# Substitutions in a nanobody against a GIY-YIG domain-containing protein

The target is a GIY-YIG domain-containing protein from a Dehalococcoidia bacterium.

Target sequence: MAKLRDTWLYELKDSNRIVYLGISNDPDDRVIQHRNAGKRFTHANVKSVALTRESAERREKEEIQRYQRQHGGRSPKYNRAKTY

Starting nanobody, numbered sequentially along the chain: QVQLVESGGGSVQAGGSLRLSCAASGSISSFYTVGWFRQAPGKEREGVAALSIRTLLRYYANSVKGRFTVSLDNAKNTVYLQMNSLKPEDTALYYCAASSRYSRYDLLDDGFSYWGQGTQVTVSA

Predicted starting complex, target first:
């Protein structure tokens, strides 16, 4: 069976600052969940084409690591604690 | 029945800016996604940018990231495409399109059922 490409990398931004990086097979629904959990952001962007889950997980890790290199080792605000 | 009408096209020199408008005759909130597509002469139509109406989730073709911004003015029932740092290769007929299905993340036109007539953008070297 061909590997399913049903997962997207996305970001939440507060103005120009990335506050969350994640993956989802339904980023739209995940953005609603983040708002319902009380997270503050001004907009969201899809960051990738559709990927297999495995590729998306690899990309998520790479993008968080890139953020950390640019921010003194810190993760985006909402990647540091559980988000419910 | 909802109709989409594009406006704001024109001619500019490379490096310039244009703002395209897509006005809906009915409630734009009845759609899940509104997108911008373009077709240059002799080329296939390609997706440029899209916006989820409910969440304002945005996505862009790689060729326009950082230069183009899609946005919604719900009160005016209008979606905008702000095009900055325009290049000759951005020359095309630009279409507004809408989908009544949930979420379009891939900029493929086969999920879009409502289409405008198009507005021409010409960028001179």

All structures and binding effects described here come from computation, and none has been measured.

## S103K

In the starting design, our first parent, CDR3 residue S103 hydrogen-bonds to the target's D28. With lysine in its place, the design outperforms the parent in silico. K103 forms a salt bridge with D26 in a target loop, probably because its long, positively charged side chain suits this acidic patch. The substitution is carried forward.

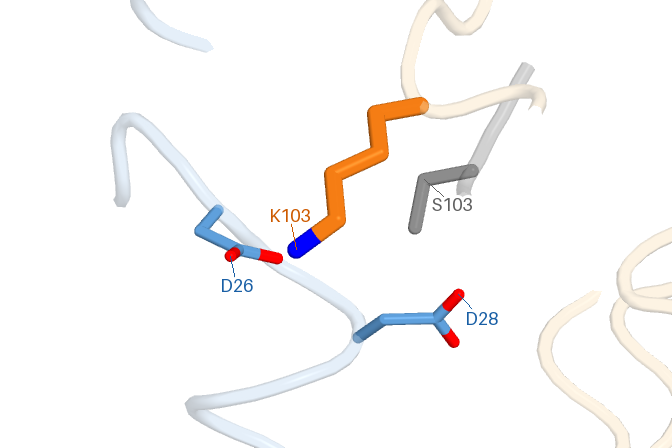
S103K near target D26 and D28, with the old side chain gray, the new one orange and target residues blue. These views use one predicted model apiece and draw its polar contacts as dashes; the description keeps to bonds found in a majority of the models.

## Y105L

The nanobody's Y105, also in CDR3, packs against target W8, P27 and V46 and hydrogen-bonds to the backbone of D28. Leucine here gives a predicted loss. L105 only grazes V46, and new contacts from the nanobody's R54 (a salt bridge to D28) and R104 (packing on W8) do not compensate. Leucine seems to lack the reach and polar group that this site favors, so tyrosine stays.

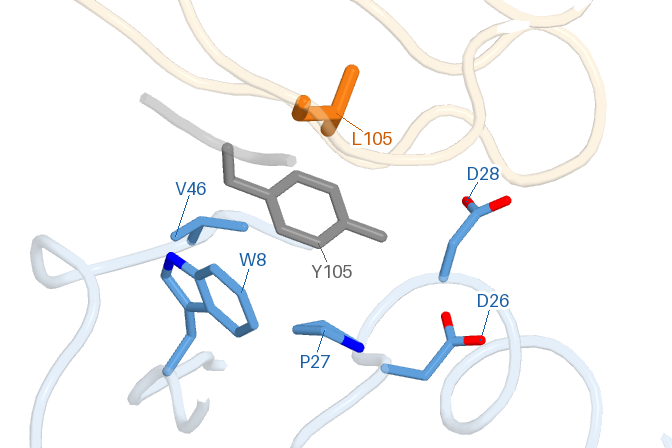
Y105L with target W8, D26, P27, D28 and V46.

## Y32P and T55I

Y32 in CDR1 has no persistent target contact, while T55 in CDR2 hydrogen-bonds to D28 and rests against D28, V31 and I32 on a target helix. Changing both brings a large predicted loss, and the nanobody can no longer be placed reliably. Proline might distort CDR1, or isoleucine might crowd the helix; this design cannot separate the two.

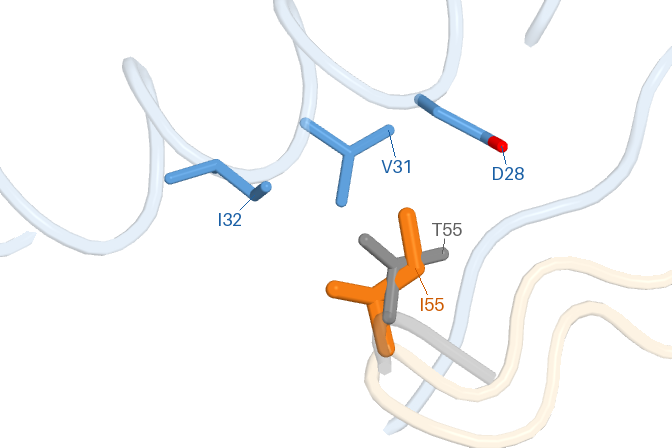
T55I beside target D28, V31 and I32.

## T55R

Here arginine alone replaces the nanobody's T55, the residue lying against target D28, V31 and I32. The design underperforms badly in silico and yields no trustworthy binding mode. A positive charge near D28 might look attractive, but there is probably too little room for so long a side chain.

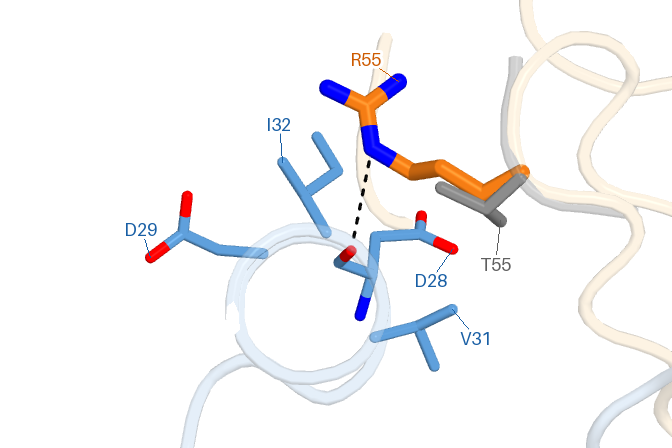
T55R with target D28, D29, V31 and I32.

## L57P

L57 in CDR2 sits between the target's helix (P27, D28) and a strand (A44, N45, V46). Proline produces a large predicted loss, leaving the complex without a well-defined arrangement. It likely removes much of that packing and constrains the backbone right where CDR2 meets the strand.

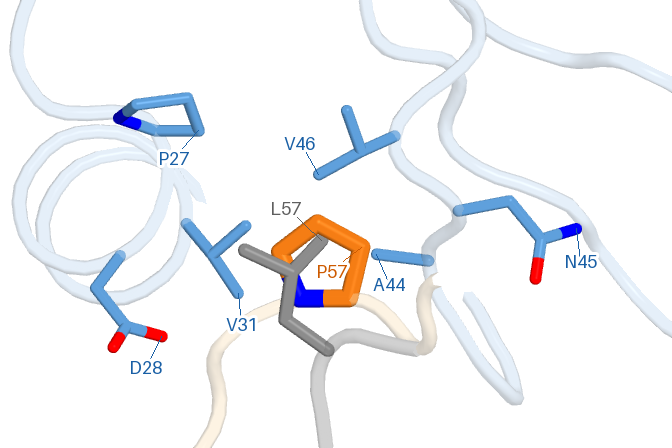
L57P laid onto the parent's pose, with target P27, D28, V31, A44, N45 and V46.

## R58S

The side chain of R58 in CDR2 leans on target H43, while its backbone hydrogen-bonds to the backbone of A44 and V46. The serine design is about level with the parent in silico. S58 keeps the backbone pairing and trades the H43 contact for hydrogen bonds to N45 and the A44 backbone. The main chain appears to do most of the work here. The parent retains arginine.

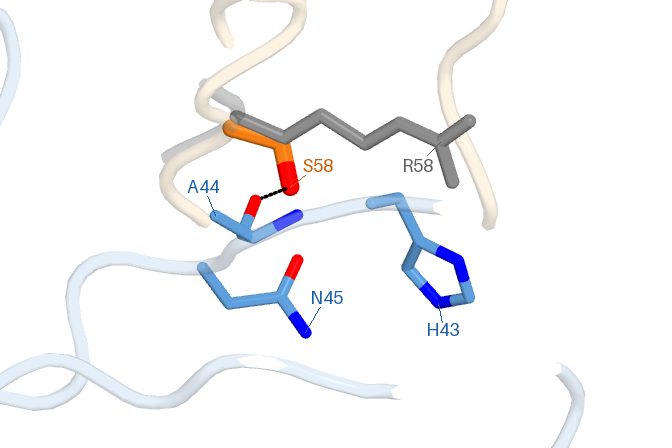
R58S alongside target H43, A44 and N45.

## T55A

Alanine now replaces the nanobody's T55, which packs against the target helix and hydrogen-bonds to D28. The result is a predicted gain. A55 gives up that hydrogen bond but still touches D28, V31 and I32, and its backbone bonds to R35. The neighboring R54 also settles against target I32. A smaller side chain may let CDR2 fit the helix more closely, and this design becomes the parent.

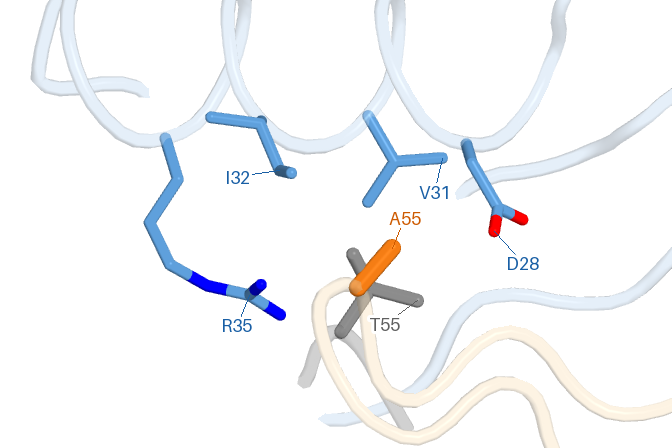
T55A against target D28, V31, I32 and R35.

## I53V and L56G

Both positions are in CDR2, where I53 makes no lasting target contact and L56 just brushes target A44. The double substitution outperforms the parent in silico. V53 and G56 remain as peripheral as before, although the nanobody's Y32 acquires a hydrogen bond to D28. An indirect effect on loop shape is plausible, but neither substitution can be credited alone. Both are kept.

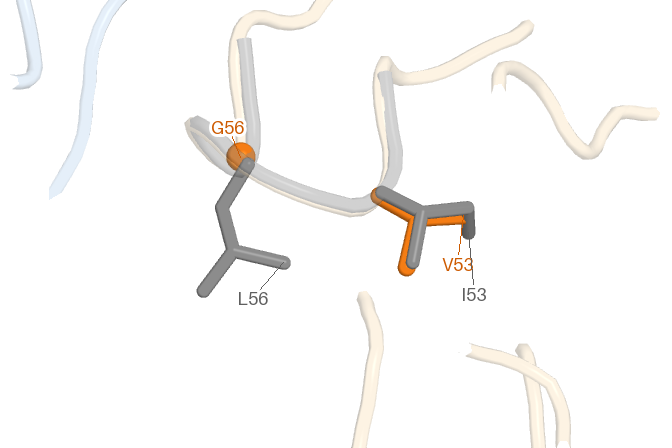
L56G and I53V, with no target residue close enough to be drawn.

## Y105L in the V53/G56 background

In this parent, the nanobody's Y105 contacts target W8, P27 and V46 and hydrogen-bonds to D28. Replacing it with leucine causes a large predicted loss. L105 again makes only a glancing contact with V46, and the bond from the nanobody's Y32 to D28 disappears too. Seeing a loss in both backgrounds strengthens the inference that the ring and its hydroxyl help anchor CDR3.

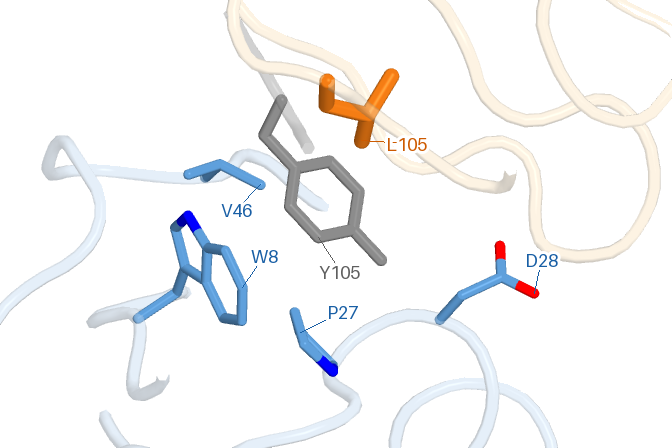
Y105L among target W8, P27, D28 and V46.

## S52K and L57Y

In CDR2, S52 hydrogen-bonds to target D28, and L57 fills the space between helix and strand. With lysine and tyrosine at these positions, the design falls far below the parent in silico and has no dependable placement. Both substitutions add bulk at the center of the interface, so crowding by either is a reasonable guess.

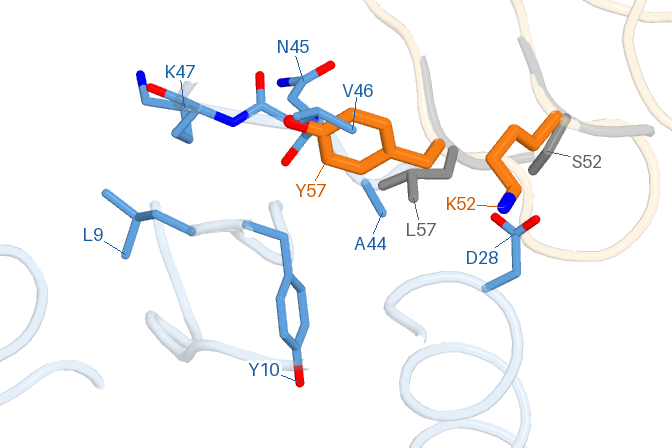
L57Y and S52K laid onto the parent's pose, with target L9, Y10, D28, A44, N45, V46 and K47.

## Y102K and D110S

Neither Y102 nor D110, both in CDR3, holds a stable contact with the target. Substituting lysine and serine yields a predicted gain. K102 forms a salt bridge with target D26, and the nanobody's R104 now packs against W8 and bonds to it through its backbone, while Y32 loses its bond to D28. S110 makes no steady contact.

The salt bridge is an appealing explanation, but removing a negative charge may also help against an acidic patch, and the two effects are not separated. The pair passes into the next parent.

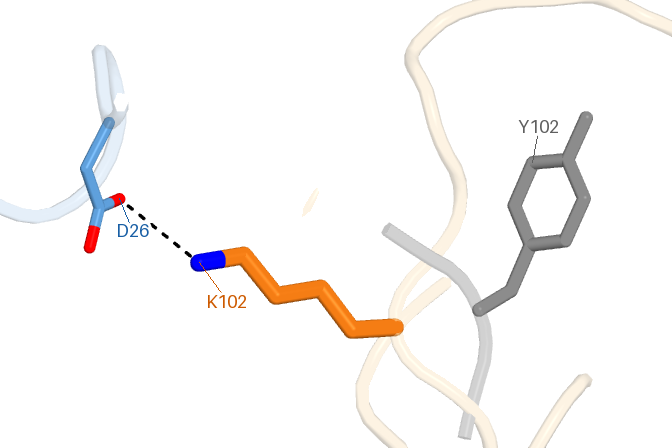
Y102K near target D26.

## R58T and R104G

The nanobody's R58 touches target H43 and pairs with the strand, while R104 holds W8 through packing and a backbone hydrogen bond. This double substitution underperforms in silico. T58 behaves as serine did, keeping the pairing and adding bonds to N45 and the A44 backbone, but G104 scarcely reaches W8. Since R58S was neutral, the weakened W8 contact is the likelier cause, though R104G is not tested alone.

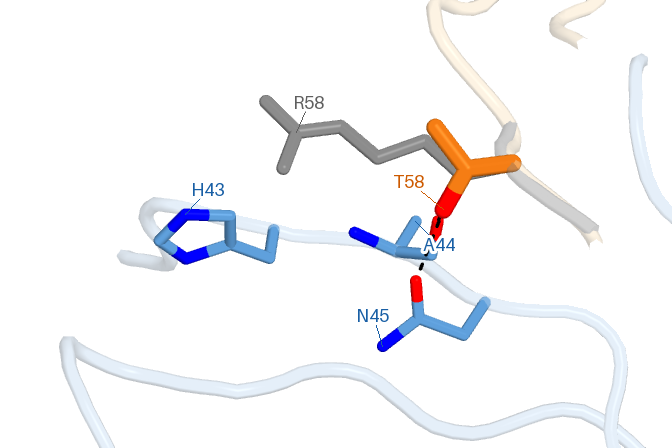
R58T with target H43, A44 and N45.

## L57F and Y105W

The nanobody's L57 and Y105 both pack against target P27, D28 and V46, with L57 also reaching A44 and N45, and Y105 touching W8 and hydrogen-bonding to D28. Enlarging both leads to a large predicted loss, with no convincing model of the complex. The surface they share may not accommodate the extra volume, although either substitution could be responsible.

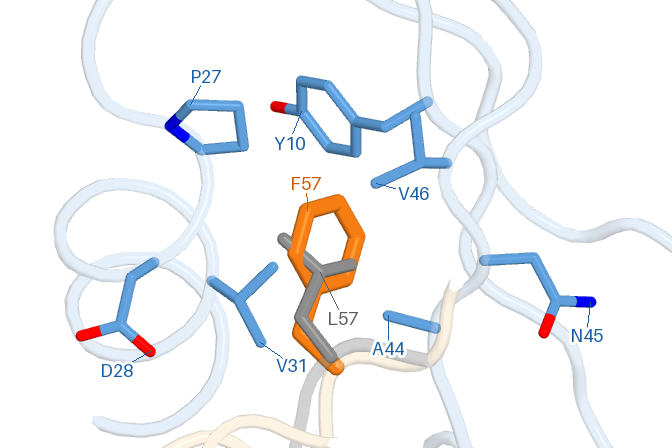
L57F with target Y10, P27, D28, V31, A44, N45 and V46.

## A55S

Serine adds a hydroxyl to the nanobody's A55, which rests on target D28, V31 and I32. Predicted binding is essentially unchanged. S55 keeps the packing and restores the hydrogen bond to D28 that threonine once made. Small size seems to count for more here than that bond, and alanine remains in the parent.

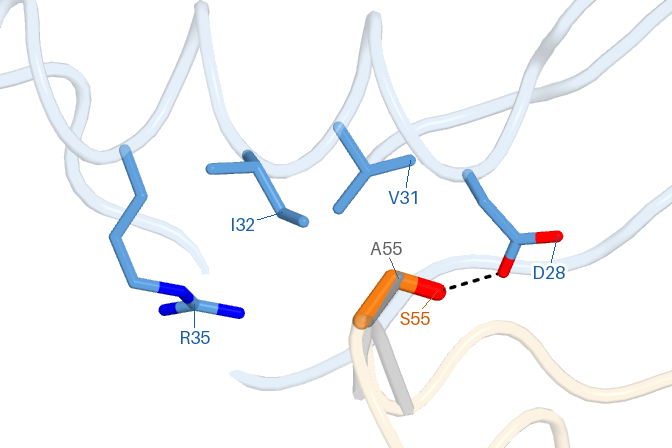
A55S beside target D28, V31, I32 and R35.

## S52G and Y105H

The nanobody's S52 and Y105 both hydrogen-bond to target D28, and Y105 also packs against W8, P27, D28 and V46. Glycine and histidine together give a predicted loss. G52 hardly contacts D28. H105 preserves most of the packing and a bond to D28, and gains a backbone bond to W8 as R104 loses its own, but it no longer reaches V46. The missing serine hydroxyl, the smaller ring or both could be the cause.

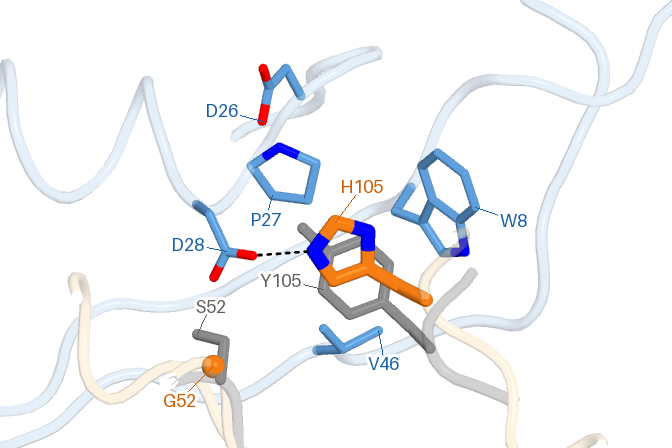
Y105H and S52G with target W8, D26, P27, D28 and V46.

## R54Y and R58Q

These CDR2 arginines pack against target I32 and H43 respectively, with R58 also pairing along the strand. Replacing both makes the design underperform in silico. Y54 still touches I32, and Q58 keeps the backbone pairing but loses H43. The contacts explain little, since R58S lost H43 without penalty; removing positive charge near an acidic surface may contribute.

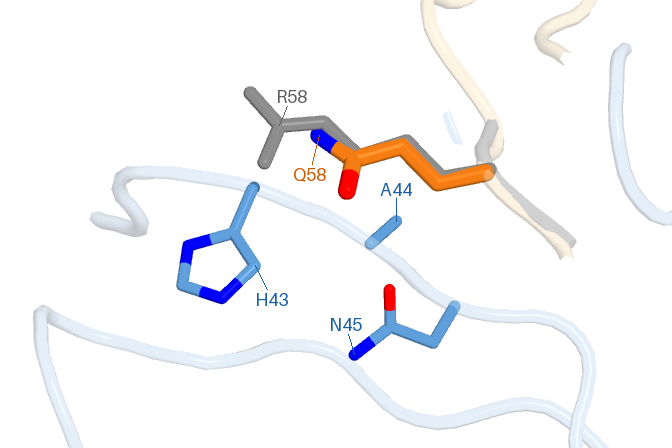
R58Q alongside target H43, A44 and N45.

## L57F and Y59F

In CDR2, L57 bridges the target's helix and strand, and Y59 rests on V46. Phenylalanine at both positions brings a large predicted loss. F57 keeps leucine's contacts and adds V31, F59 still touches V46, and the nanobody's K103 picks up contacts with W8, N25 and D26. However, A55 loses target I32, and R58 loses H43 and its backbone bond to A44. The larger residue at 57 may be prying CDR2 away, though a role for Y59F cannot be excluded.

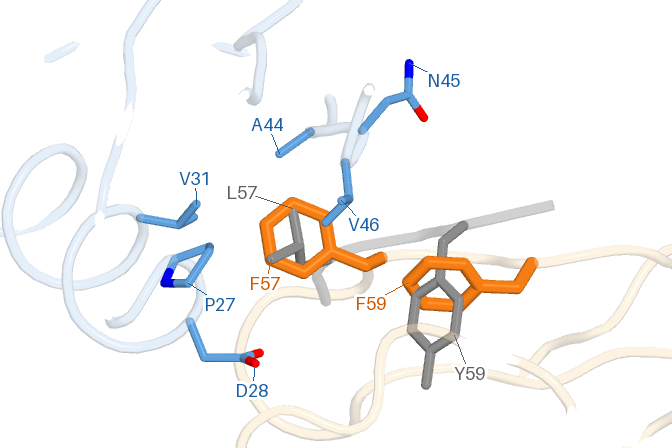
L57F and Y59F with target P27, D28, V31, A44, N45 and V46.

## A55Q and R58L

The nanobody's A55 lies against the target helix, and R58 runs along the strand by H43. With glutamine and leucine, the design underperforms by a wide margin in silico. Q55 keeps the helix packing and bonds to R35, while L58 keeps the strand pairing and touches H43 and N45.

Elsewhere, K103 and Y105 gain contacts with target D26, but R54 leaves I32, K102 loses its D26 salt bridge and R104 its backbone bond to W8. Bulk at 55 may shift the whole nanobody, which would fit the T55R result, but R58L could contribute.

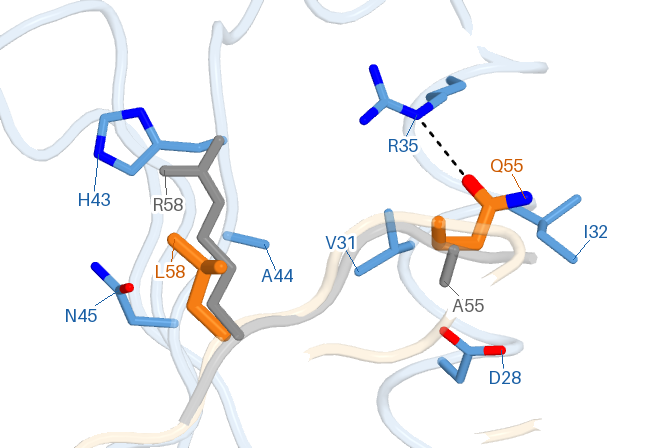
A55Q and R58L with target D28, V31, I32, R35, H43, A44 and N45.

## What the predictions favor against this target

The best design is the parent established by Y102K and D110S, which also carries I53V, T55A, L56G and S103K. It far outperforms the starting nanobody in silico, and its interface is predicted with confidence.

Final nanobody sequence: QVQLVESGGGSVQAGGSLRLSCAASGSISSFYTVGWFRQAPGKEREGVAALSVRAGLRYYANSVKGRFTVSLDNAKNTVYLQMNSLKPEDTALYYCAASSRKKRYDLLDSGFSYWGQGTQVTVSA

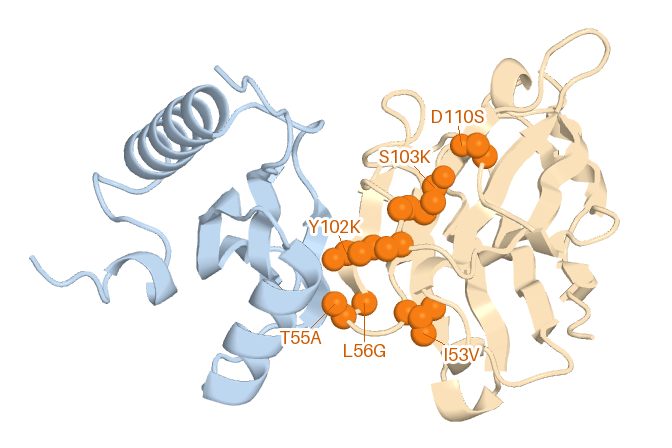
The final complex, with the target pale blue, the nanobody pale orange and side chains that differ from the start as orange spheres.

In CDR2, the predictions favor a close fit to the target's helix and strand. Position 55 needs a small side chain, alanine or serine, against D28, V31 and I32. Leucine suits position 57, where every replacement tried belongs to a design with a large predicted loss. Position 58 pairs with A44 and V46 through its backbone and tolerates serine as well as arginine. Around these, S52 bonds to D28, R54 covers I32 and Y59 covers V46, although none is tested alone.

In CDR3, the predictions favor tyrosine at 105, spanning target W8, P27 and V46 while hydrogen-bonding to D28, with R104 supporting it at W8. Positive charge near D26 also appears useful. K103 supplies the salt bridge at first, but in the final design K102 makes it and K103 has no steady contact.

The substitutions to avoid are long side chains at 55, proline and probably aromatic rings at 57, and leucine at 105. Extra contacts at a substituted position offer little predicted benefit when the surrounding ones are displaced.